Biochemist: The target is the phosphoenolpyruvate synthase regulatory protein from Lactococcus.

Target sequence: MIISVFSYLRSASHQRTLNQTYFNRVAAIEFAVRYDDGKDPRGFKDADLVLLGISRTSKTPLSMYLANHNLKVANLPLLPEIPVPKEIYDVPKNKLIGLTTTISKLTDIRNNRLQALGLPEGSNYASIARIQGEINYANTIFEVLECPVINVDNRSIEEIAMLIQKKIRSSSSASFFSIPDIQMEVCLIT

Starting minibinder: MSESAKIVGLEFFEATPVIRGELTEEEMKVIFRIWWNKYSDEPKTDEEIDEIYEKTKEIWDKENQ

Predicted structure:
């Protein structure tokens, strides 16, 4: 009998079973790509984790990393012009993670890109105000959803994933998943 | 290869550095086919999509040596 890895990883209220269903990494990554842009809200109910955030908060690389560790991850990009889908309110709060950054970090990323393209360094005031508006909007959404928020500035994808794992573990005494700890020189296990 | 196809392919490699080397090339191509169908309006055969994968991988790797 073929075991559906995706249906098992939805991991509703079920406790860990003795016959753990193996989840194919490729299938988890396919899920992450399919539900990367938030345009199909059907993925939220099937996801093990939903990442919310504005552009350049590492949602896609992070969802790929987590999917490589057998988690079904859906992303919801936050834009002030687009209402959040109503389906997000049906997602259990312990499956929601908000990702945030600072305007200074986004400004640095943009300036580095302009320099790499050989374009004049310039402050576009409307662009800076837009970025601040996007950050403020996202914070409003995070407050409404009461979801945990992780700042991604100066953190590797692996570090962010470990912070998510800590949030998931602290919300349940019977964890369904274990994300490998951030590899440290002393604690490497592979 | 069109400029739009090049953009879709380069964005894939920008988004996937943490899984490159973790998956085989065949697995990466399966993922790229899904990526293509998600982010491109132009339907293509799997063989055409695989060709775009290989060409944009080469471009990406040259630019990010």
């Amino acid at each position: 009998m073929i075991i559906s890895v995706f249906s098992y990883l939805r991991s509703a209220s079920h406790q860990r079973t003795l016959n753990q269903t193996y989840f194919n990494r490729v299938a988890a990554i396919e899920f992450a790509v399919r539900y990367d842009d938030g345009k199909d809200p059907r993925g939220f109910k099937d996801a093990d984790l939903v990442l919310l955030g504005i552009s350049r908060t590492s949602k896609t690389p992070l969802s790929m990393y987590l999917a490589n560790h057998n988690l079904k991850v859906a992303n919801l990009p936050l834009l002030p012009e687009i209402p959040v889908p109503k389906e997000i309110y049906d997602v259990p709060k312990n499956k929601l993670i908000g990702l945030t950054t600072t305007i200074s970090k986004l400004t640095d990323i943009r300036n580095n890109r302009l320099q790499a393209l050989g374009l004049p360094e310039g402050s576009n005031y409307a662009s800076i105000a837009r970025i601040q508006g996007e950050i403020n909007y996202a914070n409003t959404i995070f407050e409404v959803l009461e979801c945990p928020v992780i700042n991604v500035d100066n953190r590797s994808i692996e570090e962010i994933a470990m912070l998510i794992q800590k949030k998931i573990r602290s919300s349940s005494s019977a964890s369904f998943f274990s994300i490998p700890d951030i590899q440290m020189e002393v604690c490497l296990i592979t | 290869m069109s400029e739009s196809a090049k953009i879709v392919g380069l964005e894939f490699f920008e988004a996937t550095p943490v899984i490159r080397g973790e998956l085989t090339e065949e697995e990466m191509k399966v993922i790229f086919r899904i990526w293509w169908n998600k982010y491109s309006d132009e339907p293509k055969t799997d063989e055409e999509i695989d060709e775009i994968y290989e060409k944009t991988k080469e471009i990406w790797d040259k630019e990010n040596q």

Every structure and binding outcome here comes from computation, and none is a measurement.

Can methionine in place of the binder's Glu27 be regarded as beneficial for engaging the target?

Structural biologist: No, it is predicted to be inconsequential, so the starting design remains our template, the best so far. Both side chains, on the binder's second helix, rest against the target's Val26, and the charge seems dispensable here. Binder Leu23 gains contact with target Tyr22, to no evident benefit.

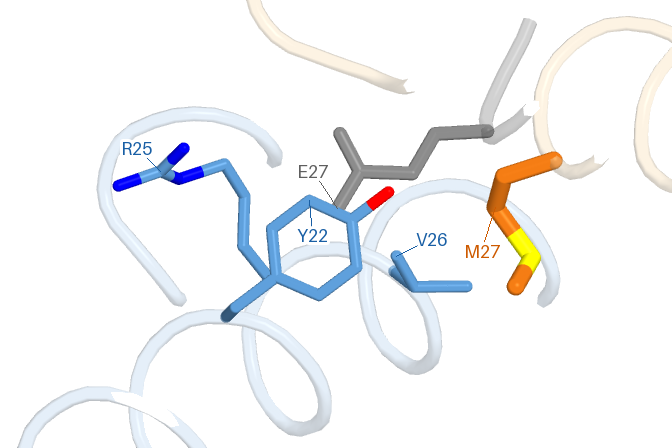
Methionine (orange) in place of Glu27 (gray), with target Tyr22, Arg25 and Val26 in blue. In every panel, a dashed line is a polar contact in that particular model; only those that persist from model to model count as bonds in the text.

Biochemist: What is the expected affinity change with phenylalanine in place of Tyr39?

Structural biologist: A decrease. Tyr39, on the same helix, hydrogen-bonds to the target's Asp36. Phenylalanine still touches that aspartate but lacks the hydroxyl, which probably explains the loss. Binder Glu22, Leu23 and Ile31 also lose contacts.

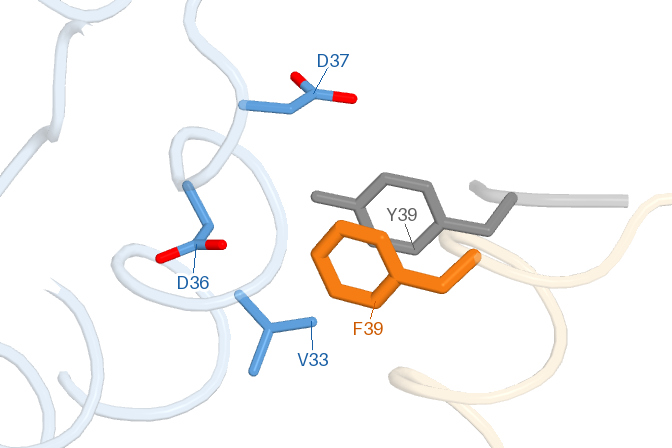
Phenylalanine in place of Tyr39, near target Val33, Asp36 and Asp37.

Biochemist: Is glutamine in place of Trp35 harmful or helpful to the complex?

Structural biologist: Very harmful in the prediction, which yields no reliable pose. Trp35 reaches from the second helix to the target's Val33 and Thr60. A smaller, polar glutamine presumably cannot cover that surface as the broad indole ring does.

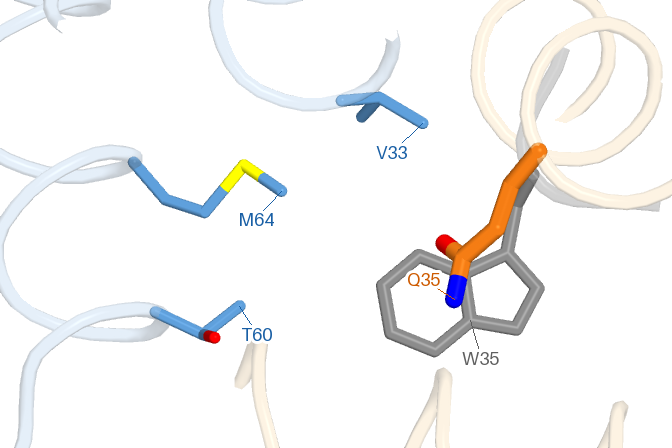
Glutamine in place of Trp35, overlaid on the template's pose, near target Val33, Thr60 and Met64.

Biochemist: Would alanine in place of Val30, glutamate in place of Ile31 and phenylalanine in place of Tyr39 strengthen the grip?

Structural biologist: No, the modelled grip weakens greatly, and the binder's placement becomes uncertain. Val30 only grazes the target's Glu30, but Ile31 lies against target Ile29 and Glu30, an unpromising spot for another negative charge. Phe39 is already unfavorable alone; the other two cannot be judged separately.

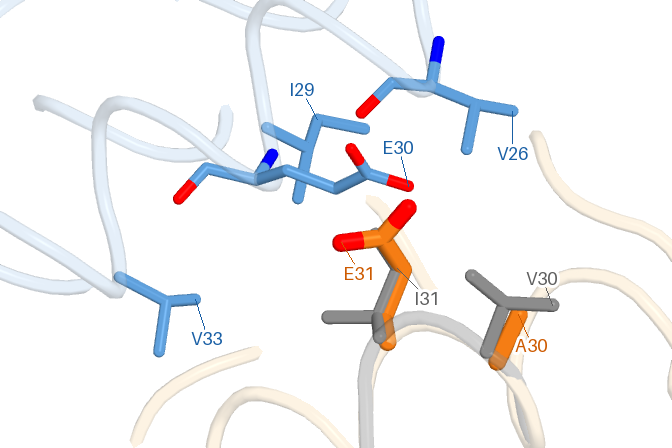
Glutamate in place of Ile31 and alanine in place of Val30, overlaid on the template's pose, near target Val26, Ile29, Glu30 and Val33.

Biochemist: With arginine in place of Ile19, phenylalanine in place of Glu22 and lysine in place of Leu23, does the binder become less sticky?

Structural biologist: Yes, far less by prediction, with no dependable pose. In the template's loop, Ile19 nestles against the target's Ile29, Met64 and Asn68, Leu23 touches target Ile29, and Glu22's backbone hydrogen-bonds to target Arg25. Two new charges may suit this largely greasy patch poorly, though no substitution is isolated.

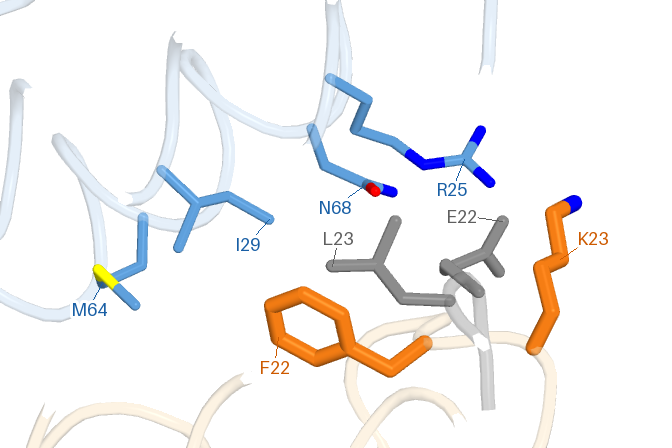
Phenylalanine in place of Glu22 and lysine in place of Leu23, near target Arg25, Ile29, Met64 and Asn68.

Biochemist: Can glycine in place of Ile19 be considered beneficial?

Structural biologist: No, it is computed to be severely detrimental, leaving no credible pose. Glycine offers no side chain to the target's Ile29, Met64 and Asn68, and may also loosen the loop.

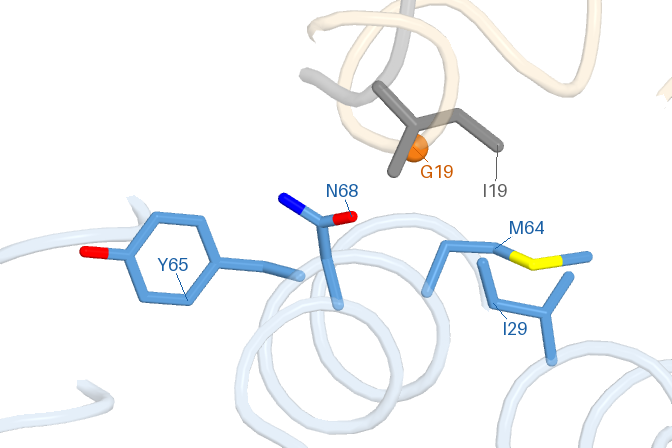
Glycine in place of Ile19, near target Ile29, Met64, Tyr65 and Asn68.

Biochemist: What affinity change is expected from tyrosine in place of Ile34?

Structural biologist: A large decrease, and the binder finds no convincing position. Ile34, on the second helix, sits against the target's helical Glu30 and Val33. An aromatic ring may be too bulky between the helices.

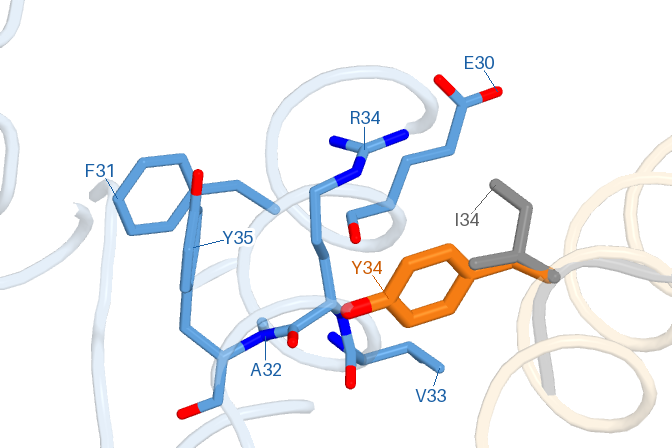
Tyrosine in place of Ile34, overlaid on the template's pose, near target Glu30, Val33 and Arg34.

Biochemist: Does methionine in place of Ile19 harm or help?

Structural biologist: It is predicted to help, and this variant becomes the template. Methionine keeps the same target partners, Ile29, Met64 and Asn68, and its flexibility may let the neighbors resettle. Binder Val18 reaches target Glu158, Glu22 hydrogen-bonds to target Asn68, and Glu27 forms a salt bridge with target Arg25. In exchange, Glu22's backbone bond and some packing by Leu23 and Ile31 disappear.

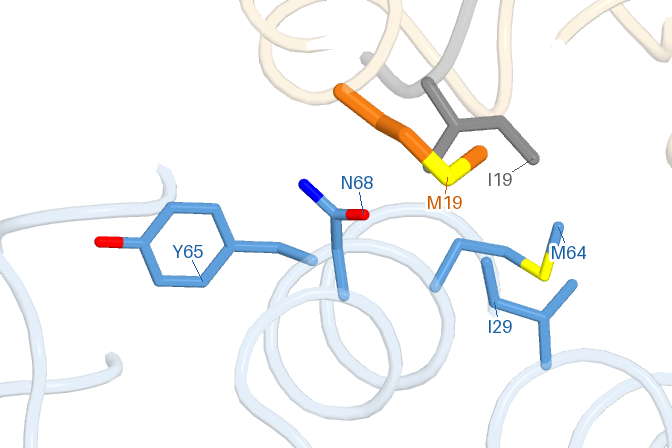
Methionine in place of Ile19, near target Ile29, Met64, Tyr65 and Asn68.

Biochemist: Would leucine in place of Ile31 tighten the hold?

Structural biologist: No, the computed hold is much weaker. Both isomers touch the target's Ile29, so the contacts do not explain it. Perhaps the position of the branch matters to the fit.

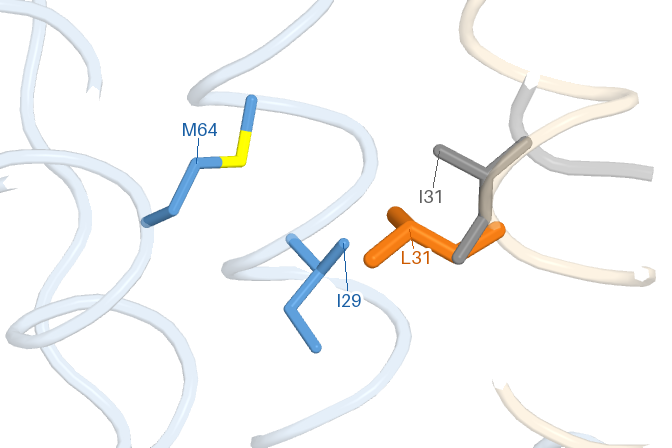
Leucine in place of Ile31, near target Ile29 and Met64.

Biochemist: Is the binder less sticky with asparagine in place of Glu14, aspartate in place of Glu27 and isoleucine in place of Lys38?

Structural biologist: Yes, it is predicted to be much less sticky, without a trustworthy pose. All three original residues form salt bridges with the target: Glu14, on the first helix, with Arg56 and Arg113, Glu27 with Arg25, and Lys38 with Asp37. Removing two charges and shortening the third side chain could disrupt these, but I cannot apportion the loss.

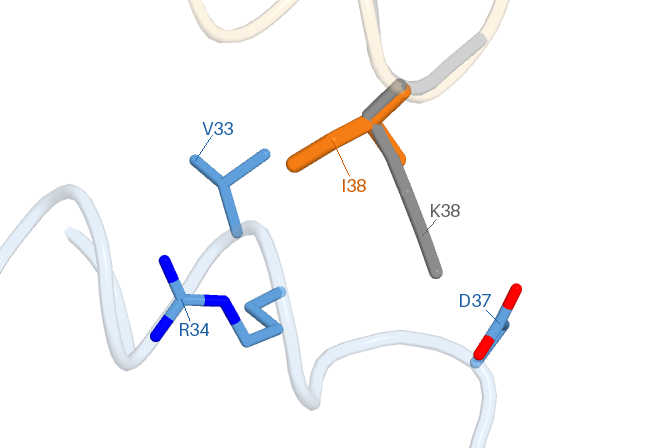
Isoleucine in place of Lys38, overlaid on the template's pose, near target Val33, Arg34 and Asp37.

Biochemist: Does valine in place of Ile34 benefit engagement?

Structural biologist: No, it is detrimental in the model. Valine still meets the target's Glu30 and Val33, but with one carbon fewer it probably fills the space less well.

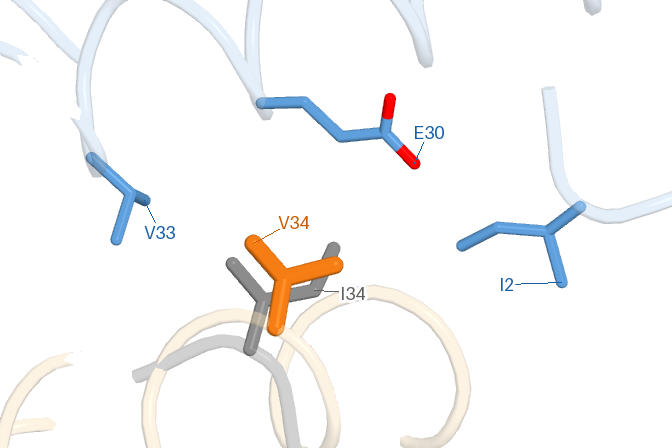
Valine in place of Ile34, near target Glu30 and Val33.

Biochemist: How is affinity expected to change with threonine in place of Val18?

Structural biologist: It increases, making this the new template. This loop position keeps the target's Tyr65 and trades target Glu158 for Ile157, while binder Pro17 settles onto target Pro61. Threonine has roughly valine's shape, and its hydroxyl may suit a partly polar site, although no new hydrogen bond appears.

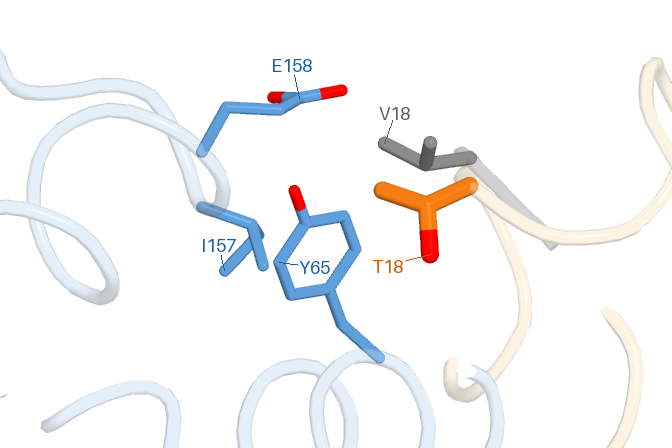
Threonine in place of Val18, near target Tyr65, Ile157 and Glu158.

Biochemist: Are serine in place of Glu14, valine in place of Thr18 and tyrosine in place of Glu27 harmful or helpful together?

Structural biologist: Very harmful, by prediction. The pose shifts, position 18 loses the target's Ile157, and binder Pro17 leaves target Pro61. Tyr27 lies against target Tyr22 and Val26 but cannot keep the salt bridge to Arg25. Position 14 only brushes target Pro61, before and after. Undoing the favorable threonine plausibly contributes.

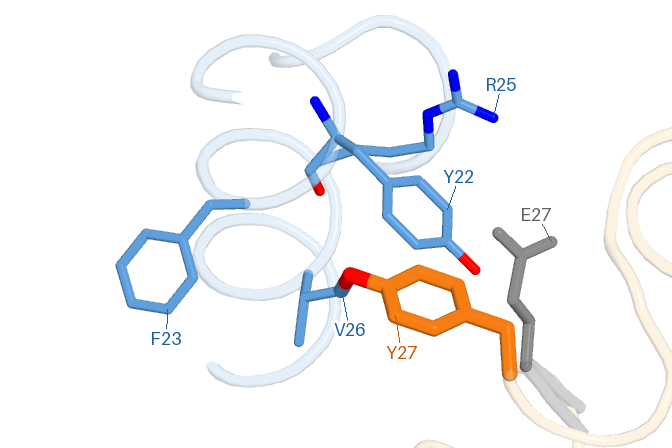
Tyrosine in place of Glu27, near target Tyr22, Arg25 and Val26.

Biochemist: Would isoleucine in place of Thr18 strengthen the grip?

Structural biologist: No, the predicted grip weakens. Isoleucine adds the target's Glu158 to Tyr65 and Ile157, but the pose moves and binder Pro17 loses target Pro61. The larger, nonpolar side chain may displace the loop, so an extra contact need not be a gain.

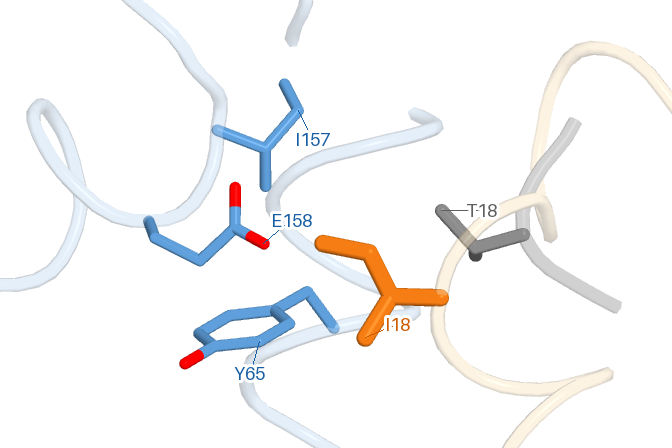
Isoleucine in place of Thr18, near target Tyr65, Ile157 and Glu158.

Biochemist: Do isoleucine in place of Met19, tyrosine in place of Leu23 and glutamine in place of Glu27 make the binder less sticky?

Structural biologist: No, it is modelled as stickier, and all three enter the template. Leu23 scarcely reaches the target, whereas Tyr23 rests against target Tyr22 and Asn68 and hydrogen-bonds to the latter. Ile19 keeps target Met64 and Asn68 but loses Ile29. Gln27 stays against target Tyr22, and the salt bridge with target Arg25 passes to binder Glu22. The tyrosine is a plausible contributor, but the credit belongs to the set.

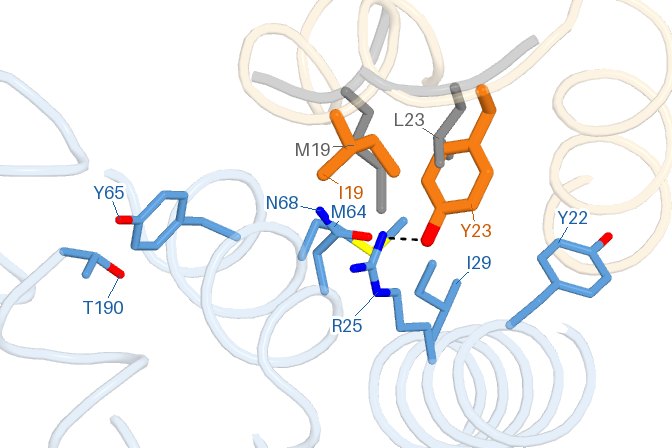
Isoleucine in place of Met19 and tyrosine in place of Leu23, near target Tyr22, Arg25, Ile29, Met64 and Asn68.

Biochemist: Can threonine in place of Ile34 be regarded as beneficial?

Structural biologist: No, the prediction finds it detrimental. It still touches the target's Glu30 and Val33, but is smaller and more polar, likely a poorer cover for them. Binder Pro17 loses target Pro61, while Tyr23 and Trp35 gain target Ile29 and Met64, respectively, without rescuing the variant.

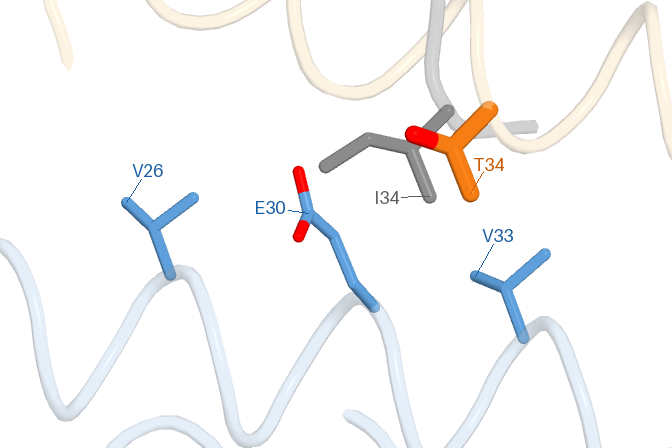
Threonine in place of Ile34, near target Val26, Glu30 and Val33.

Biochemist: What is the expected affinity change with leucine in place of Ala15, serine in place of Thr18 and valine in place of Lys38?

Structural biologist: A large decrease, with no pose to rely on. Leucine may crowd the target's Thr60, where Ala15 sits. Serine lacks threonine's methyl group for target Tyr65 and Ile157. Valine can neither pair with target Asp37 nor replace lysine's hydrogen bond to the backbone of target Arg34. Any of these could contribute.

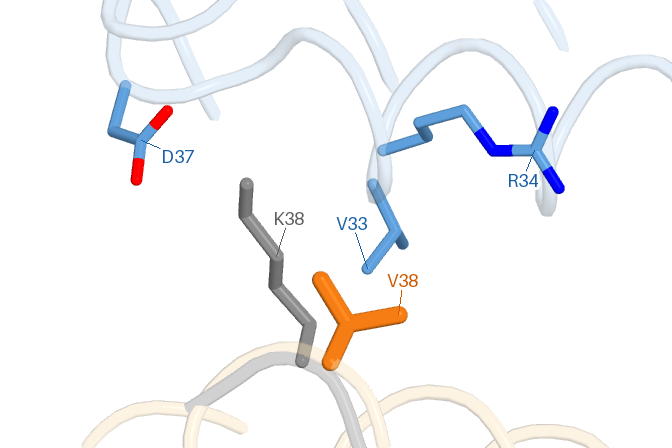
Valine in place of Lys38, overlaid on the template's pose, near target Val33, Arg34 and Asp37.

Biochemist: Which design comes out best overall?

Structural biologist: The one differing from the start by Thr18, Tyr23 and Gln27. It is predicted to bind far better, with a confidently modelled interface.

Its sequence: MSESAKIVGLEFFEATPTIRGEYTEEQMKVIFRIWWNKYSDEPKTDEEIDEIYEKTKEIWDKENQ

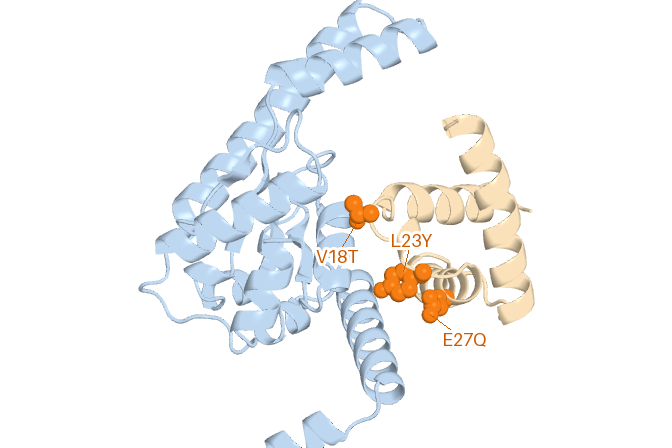
The final complex, with the target pale blue, the binder pale orange and side chains that differ from the start as orange spheres.

Biochemist: So what does this target want from a binder?

Structural biologist: The predictions favor closely fitted hydrophobic side chains on the second helix: Ile31 against the target's Ile29, Ile34 against its Glu30 and Val33, and Trp35 across its Val33 and Thr60. In the loop, they favor small, polar threonine at 18, methionine or isoleucine at 19 against target Met64 and Asn68, and Tyr23 together with Ile19 and Gln27.

They also favor keeping Tyr39's hydroxyl for target Asp36. Binder Glu14, Glu22 and Lys38 pair with target Arg56, Arg25 and Asp37, though none is changed alone, so their individual worth is uncertain. The predictions argue against stripping the side chain from 19, replacing the ring at 35 with glutamine, enlarging 18, and making 34 smaller or aromatic. Even leucine at 31 fares poorly, suggesting that shape matters here as much as hydrophobicity.